Client: My target is a DUF4286 domain-containing protein from Flavobacteriales: MSILSITFHSTENIKNDWENYLENELHQMVENLFDVEKYILSEVNSEMINEGTNTNLLLVFDDDEKRLDFLEIEIKNIEERITEKFGEEVMVFVTFLNPRKSRF

My starting design is a 79-residue minibinder: MSLQERVDELLKELRENKNSDHMKPASIAFGIVVALMKEPSFSKELVEQVISVLKEVFNEFEVEQLKEKLWKVYDKKNS

Predicted complex (target, then binder):
Amino acid sequence: MSILSITFHSTENIKNDWENYLENELHQMVENLFDVEKYILSEVNSEMINEGTNTNLLLVFDDDEKRLDFLEIEIKNIEERITEKFGEEVMVFVTFLNPRKSRF
Amino acid sequence: MSLQERVDELLKELRENKNSDHMKPASIAFGIVVALMKEPSFSKELVEQVISVLKEVFNEFEVEQLKEKLWKVYDKKNS
């Protein structure tokens, strides 16, 4: 089991537009992603940022190869769609997570 | 407070949270990028200082993403 963590940081200027995008477009985009076993889309509470919002998308894959393939192909597509709509007002940050322990 | 002082505080917090949950260091790094976006200008040396600390906290893949964001902000203000 392999996890890819995608964090989107939106500035305060586009907060409402970002929230609309999450509800209307991003959810649908995530449903069309291939090789993703499960996902969790969450809003992140952060005391370190007084402006804007953080949104996290955890993607679960069967193995490291599927995660790597996703990274090389779909992450660029996601970044391009975000940049097309929001420019620099939404930053995309990708982290690899190696699960140690989970309970579902 | 000056930009340098604000960045120094954020970098200190970043180091202190090196082993925290991945969202905490990432959130601090975003805060640094946003702080620089709001300034009319800043030095190349400041960016290099930030990148140096990012390398202590994040792996190479994560650092490259953050470097790209930082240099885009710098280039936009100095073009």

Where do they meet?

Consultant: Mainly on the target's strands. Binder helix 2 lies across target T7, H9, M91 and F93 and reaches loop residues V44 and E51. Binder helix 4 follows the target strand from M91 to F96. Every structure and binding change discussed here is a computed prediction, not a measurement.

Client: Taking the start as the baseline, how does binding shift, if at all, with M23L?

Consultant: It shifts upward in the prediction. In binder helix 2, methionine touches target T7 and V44, whereas leucine touches V44 and N56. The shorter, branched side chain may fit better beside that valine. This mutant becomes the baseline.

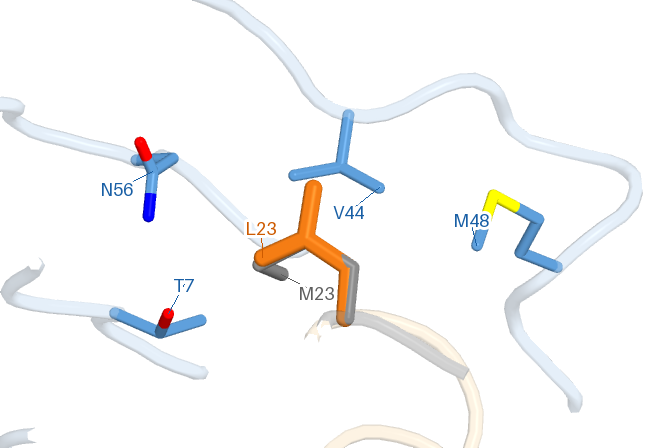
M23L beside target T7, V44, M48 and N56, with the old side chain gray, the new one orange and target residues blue. Dashes in these pictures mark polar contacts in a single prediction; only those that persist from model to model count as bonds in the text.

Client: Is L23M/V34M affinity-enhancing, affinity-reducing or neutral?

Consultant: Affinity-reducing, as modelled. The restored methionine keeps leucine's contacts with target V44 and N56. Further along helix 2, V34 only grazes target H9, E51 and M91, while M34 presses against them and T11. Binder K24 loses target M48. Extra contact is no guarantee of improvement, and either swap could be responsible.

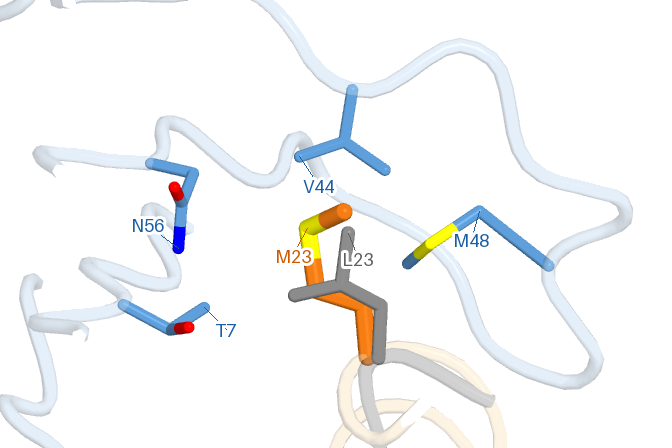
L23M with target T7, V44, M48 and N56.

Client: Up, down or flat: how does H22S/S27E affect binding?

Consultant: Down, by prediction. Binder H22 hydrogen-bonds to target S5 and rests against T95 and L97; serine merely brushes L97. Also in helix 2, S27E trades a hydrogen bond to target N54 for one to S46, plus contact with V44. Losing the histidine ring is a plausible cost, though it is not isolated.

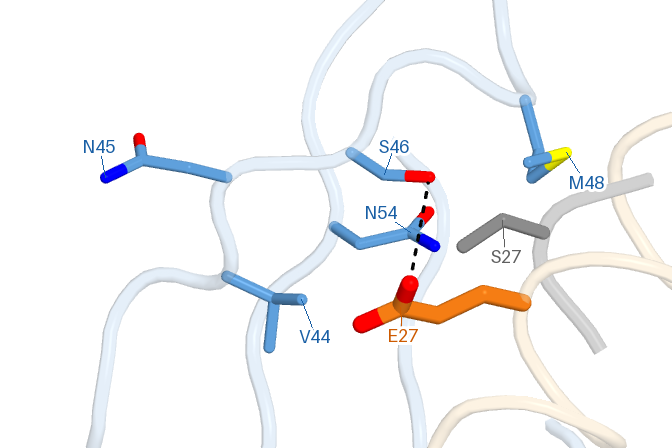
S27E with target V44, S46, M48 and N54.

Client: Does S27A/V33I raise binding?

Consultant: It does in the model, making this the new baseline. Alanine gives up the hydrogen bond to target N54 and meets M48. Isoleucine keeps valine's contact with target M91, and binder V34 gains target H9. Both swaps add hydrophobic character beside methionines, which may explain their joint benefit.

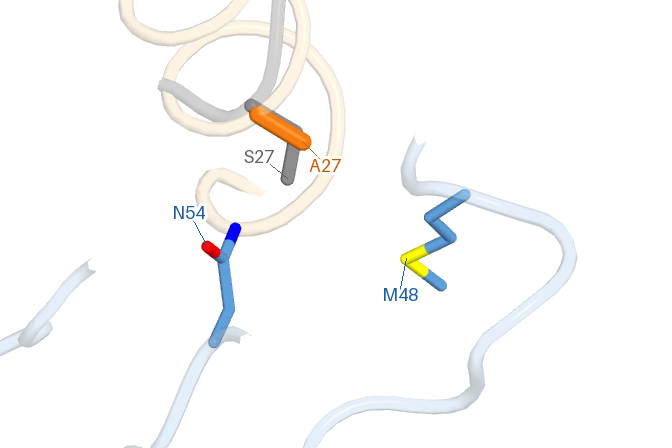
S27A with target M48 and N54.

Client: For my report, what is the expected effect of E62R?

Consultant: It is expected to diminish binding greatly. In helix 4, glutamate touches target F93 and hydrogen-bonds to T95. Arginine touches both but loses the bond, while binder H22, L23 and F30 lose target S5, N56 and T7, respectively. A longer, oppositely charged side chain may disturb how the whole binder sits.

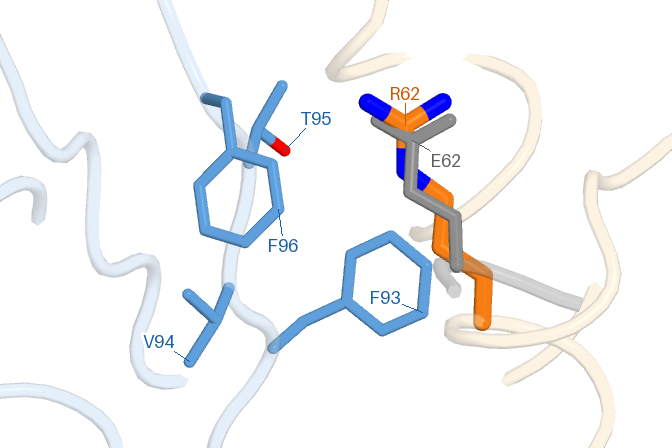
E62R with target F93, V94, T95 and F96.

Client: Which way, if any, does binding shift with V34K/K72T?

Consultant: Downward, as computed. Binder V34 lies against target H9 and E51; lysine hydrogen-bonds to H9 and the E51 backbone, forms a salt bridge with E51 and reaches M91. However, K72T in helix 4 gives up target E88, and binder A27 loses target M48. The new polar bonds apparently fail to cover the costs.

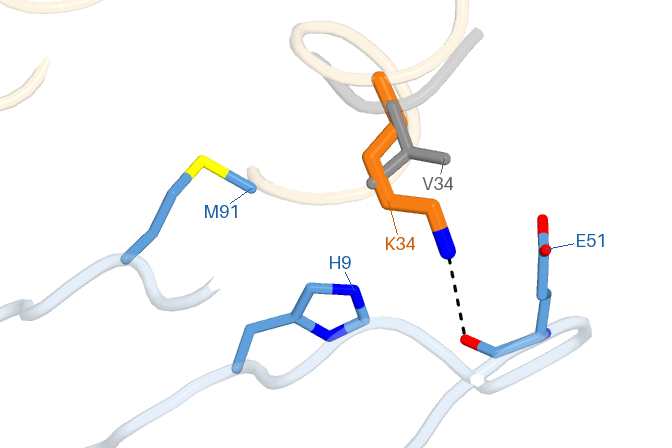
V34K with target H9, E51 and M91.

Client: How would you categorise K38Y?

Consultant: Affinity-neutral, in the prediction. This helix 2 lysine forms a salt bridge with target E51, whereas tyrosine only skims T11, N13 and E51. The bridge seems to contribute little, perhaps because water competes for both charges. The baseline keeps K38.

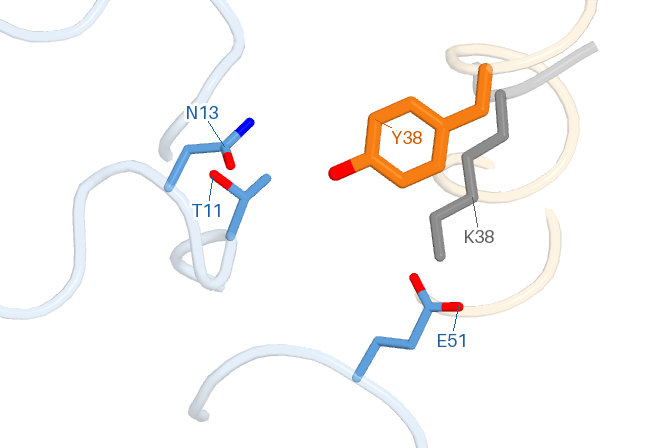
K38Y with target T11, N13 and E51.

Client: Up, down or flat for F61Y/Q65R?

Consultant: Sharply down, as modelled. Both sit in helix 4. Tyrosine retains target L71 and V94 but loses F96. Glutamine touches target F93 and V94 and bonds to the V94 backbone; arginine turns instead to an E79 salt bridge and the V92 backbone, to which binder K69 loses its own bond. Together the swaps may spoil the fit along this strand.

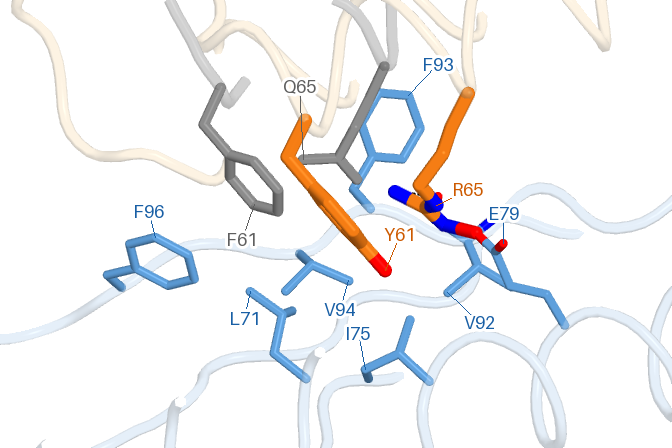
F61Y/Q65R with target L71, E79, V92, F93, V94 and F96.

Client: Say whether L36F/F58W raises binding.

Consultant: It does, by prediction, and both swaps enter the baseline. Binder position 36, in helix 2, has no lasting target contact before or after. Loop residue 58 stays against target F93, now with a broader ring system. Binder I28 and F30 gain target M48 and F8, respectively, though other contacts go, including binder E62's bond to target T95. Better aromatic packing or an internal adjustment could each contribute.

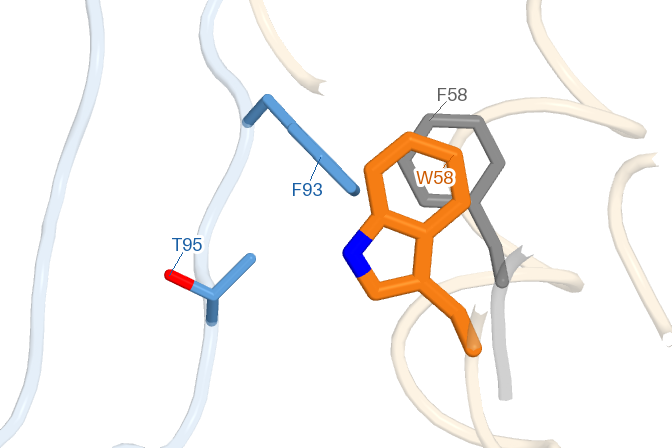
F58W with target F93 and T95.

Client: What effect should I expect from Q65V/K69Y?

Consultant: Expect much weaker binding. In helix 4, tyrosine preserves lysine's contact with target M91 and its bond to the V92 backbone. Valine's side chain cannot replace glutamine's bond to the target V94 backbone and scarcely reaches V92. That points toward binder position 65, although the pairing leaves it unproven.

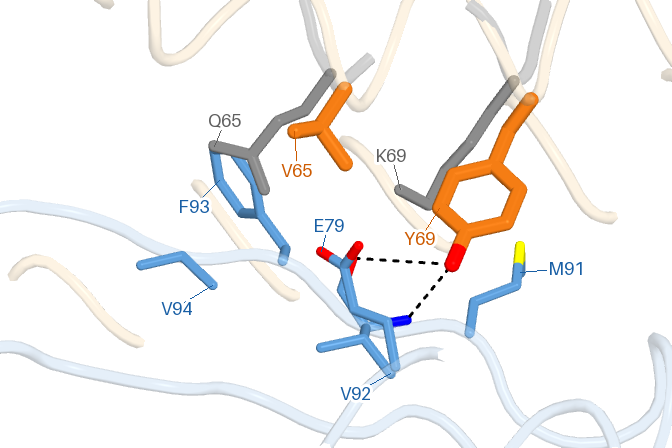
Q65V/K69Y with target E79, M91, V92, F93 and V94.

Client: How does binding shift with A27E/V34H?

Consultant: Far downward, in the model. Glutamate keeps alanine's contact with target M48 and adds a hydrogen bond to S46. Histidine exchanges valine's contact with target E51 for M91 and a bond to H9. Meanwhile, binder E62 loses the bond it makes in the baseline to target F96's backbone. Accommodating larger polar groups on helix 2 may strain the fit elsewhere.

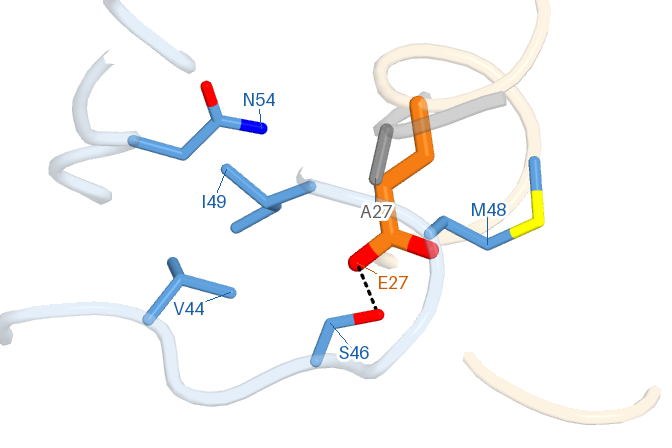
A27E with target V44, S46, M48, I49 and N54.

Client: Categorise K24E: enhancing, reducing or neutral?

Consultant: Strongly affinity-reducing, as predicted. This helix 2 lysine leans on target M48, while glutamate only grazes T7. Binder H22 also loses its bond to target S5 and its contact with L97. Lysine's long hydrocarbon stem, its positive charge or both may help seat this end of the helix.

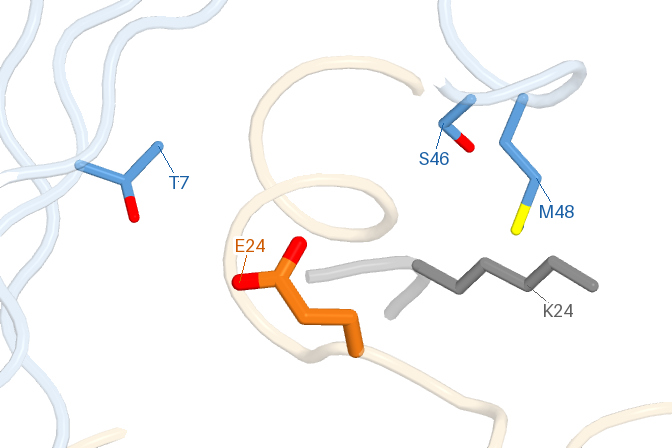
K24E with target T7, S46 and M48.

Client: Is binding up, down or flat with L23P/I33A?

Consultant: Steeply down, as computed. Proline keeps target V44 but loses N56, and alanine still meets target M91 with a much smaller side chain. Binder A27 also parts from target M48. Proline may distort helix 2 and alanine may thin its hydrophobic face, but their effects cannot be separated.

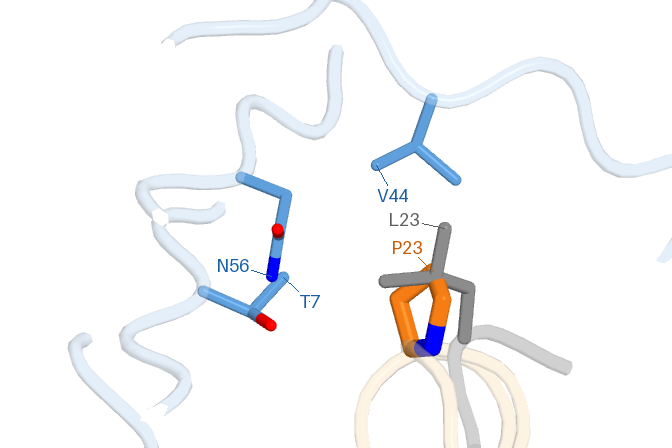
L23P with target T7, V44 and N56.

Client: Does K38N raise binding?

Consultant: It doesn't; predicted binding is about flat, and the baseline stands. Asparagine replaces the salt bridge to target E51 with a glancing touch. As with tyrosine, the result suggests that this bridge is dispensable.

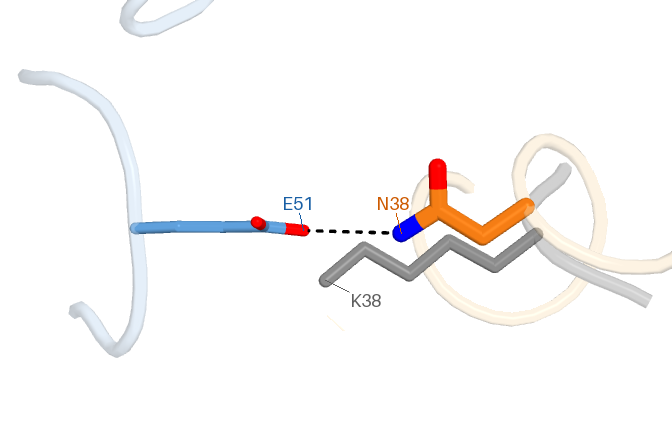
K38N with target E51.

Client: In brief, what is the expected effect of R6F?

Consultant: It is expected to diminish binding greatly. Arginine in helix 1 has no persistent target contact, and phenylalanine hardly reaches target N50. Binder E62 loses its bond to the target F96 backbone, but the local contacts do not explain so large a drop.

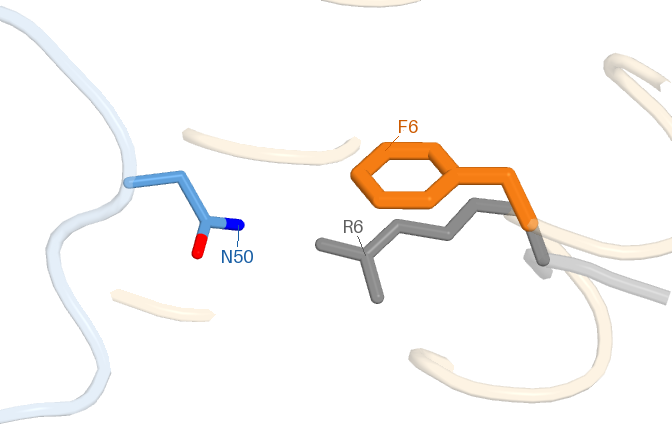
R6F with target N50.

Client: Does binding shift with A27M/F30M?

Consultant: It shifts downward in the prediction. Binder residue 27 leaves target M48 for V44, S46, I49 and N54, adding a backbone hydrogen bond to N50. At binder position 30, methionine keeps target T7, H9 and M91 but loses F8 and F93. A flexible chain may cover these strands less well than a flat ring, though either swap could carry the cost.

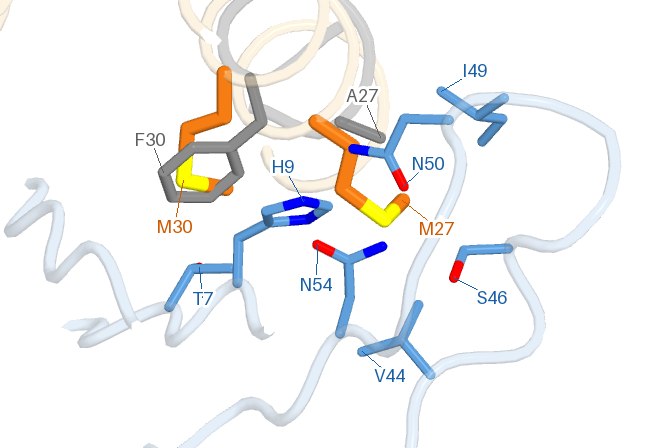
A27M/F30M with target T7, H9, V44, S46, I49, N50 and N54.

Client: Which category does L66F fall into?

Consultant: Affinity-neutral, as modelled. Leucine and phenylalanine both reach target F93 from helix 4. Binder H22 regains target T95, while binder F30 loses target F8 and binder E62 loses its bond to target F96. The ring offers no evident net advantage, so L66 stays.

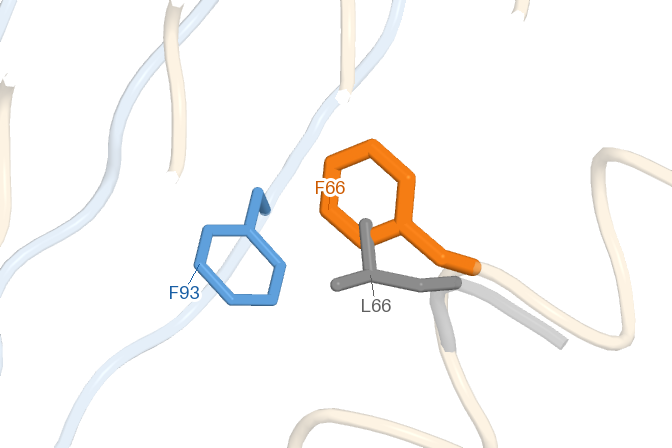
L66F with target F93.

Client: Up, down or flat: what does E62L/K69W do?

Consultant: Far down, by prediction. Leucine retains target F93 and T95 but loses the bond to the F96 backbone. Tryptophan keeps target M91 and adds E88, but loses the bond to the V92 backbone. Hydrophobic contact seems a poor substitute for these helix 4 hydrogen bonds.

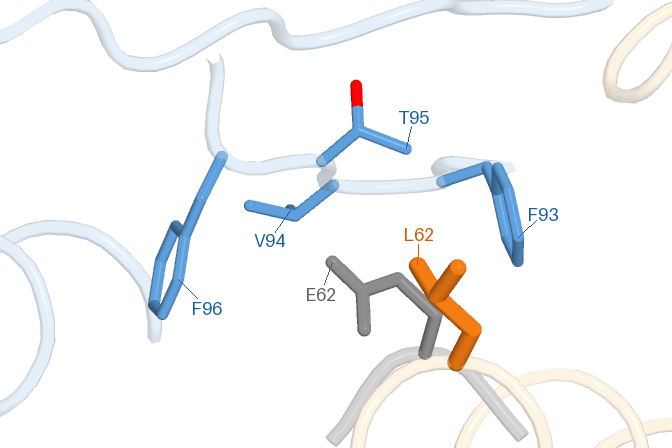
E62L with target F93, V94, T95 and F96.

Client: Which design comes out best overall?

Consultant: The mutant carrying M23L/S27A/V33I/L36F/F58W. It is predicted to bind far better than the start, with a confidently modelled interface. Its sequence is: MSLQERVDELLKELRENKNSDHLKPAAIAFGIIVAFMKEPSFSKELVEQVISVLKEVWNEFEVEQLKEKLWKVYDKKNS

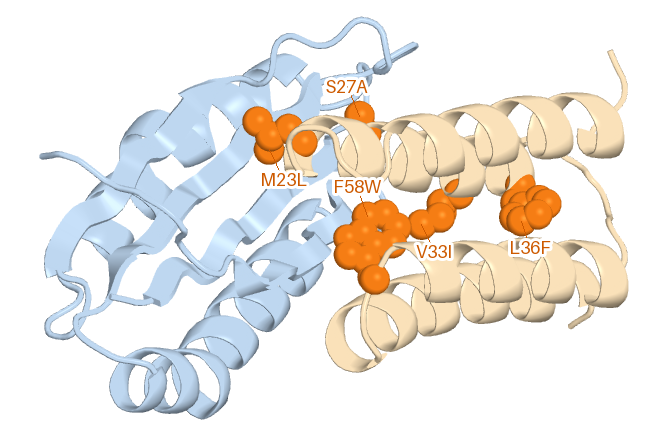
The whole final complex, with the target pale blue, the binder pale orange and side chains that differ from the start as orange spheres.

Client: What does this target want from a binder?

Consultant: The predictions favor hydrophobic cover over target M91 and F93. Binder F30 spans both, I33 meets the methionine, and A26, W58 and L66 gather around the phenylalanine. Binder F61 extends that cover to target L71, V94 and F96. Leucine and phenylalanine serve about equally at binder position 66.

Early in helix 2, they favor histidine at 22 bonding to target S5, leucine at 23 beside target V44, and lysine at 24 and a small alanine at 27 against target M48. Of the retained swaps, only M23L shows its benefit alone; the others come in pairs.

On helix 4, they favor polar side chains that reach the target's backbone: binder E62, Q65 and K69 bond to target F96, V94 and V92, respectively. The salt bridge from binder K38 appears optional.

They argue against reversing the binder's charge at 24 or 62, and against phenylalanine at 6, even though R6 has no steady target contact. With less certainty, because the swaps are paired, they also disfavor larger residues at 27 and 34, proline at 23, losing the rings at 22 and 30, and giving up helix 4's bonds to the target strand.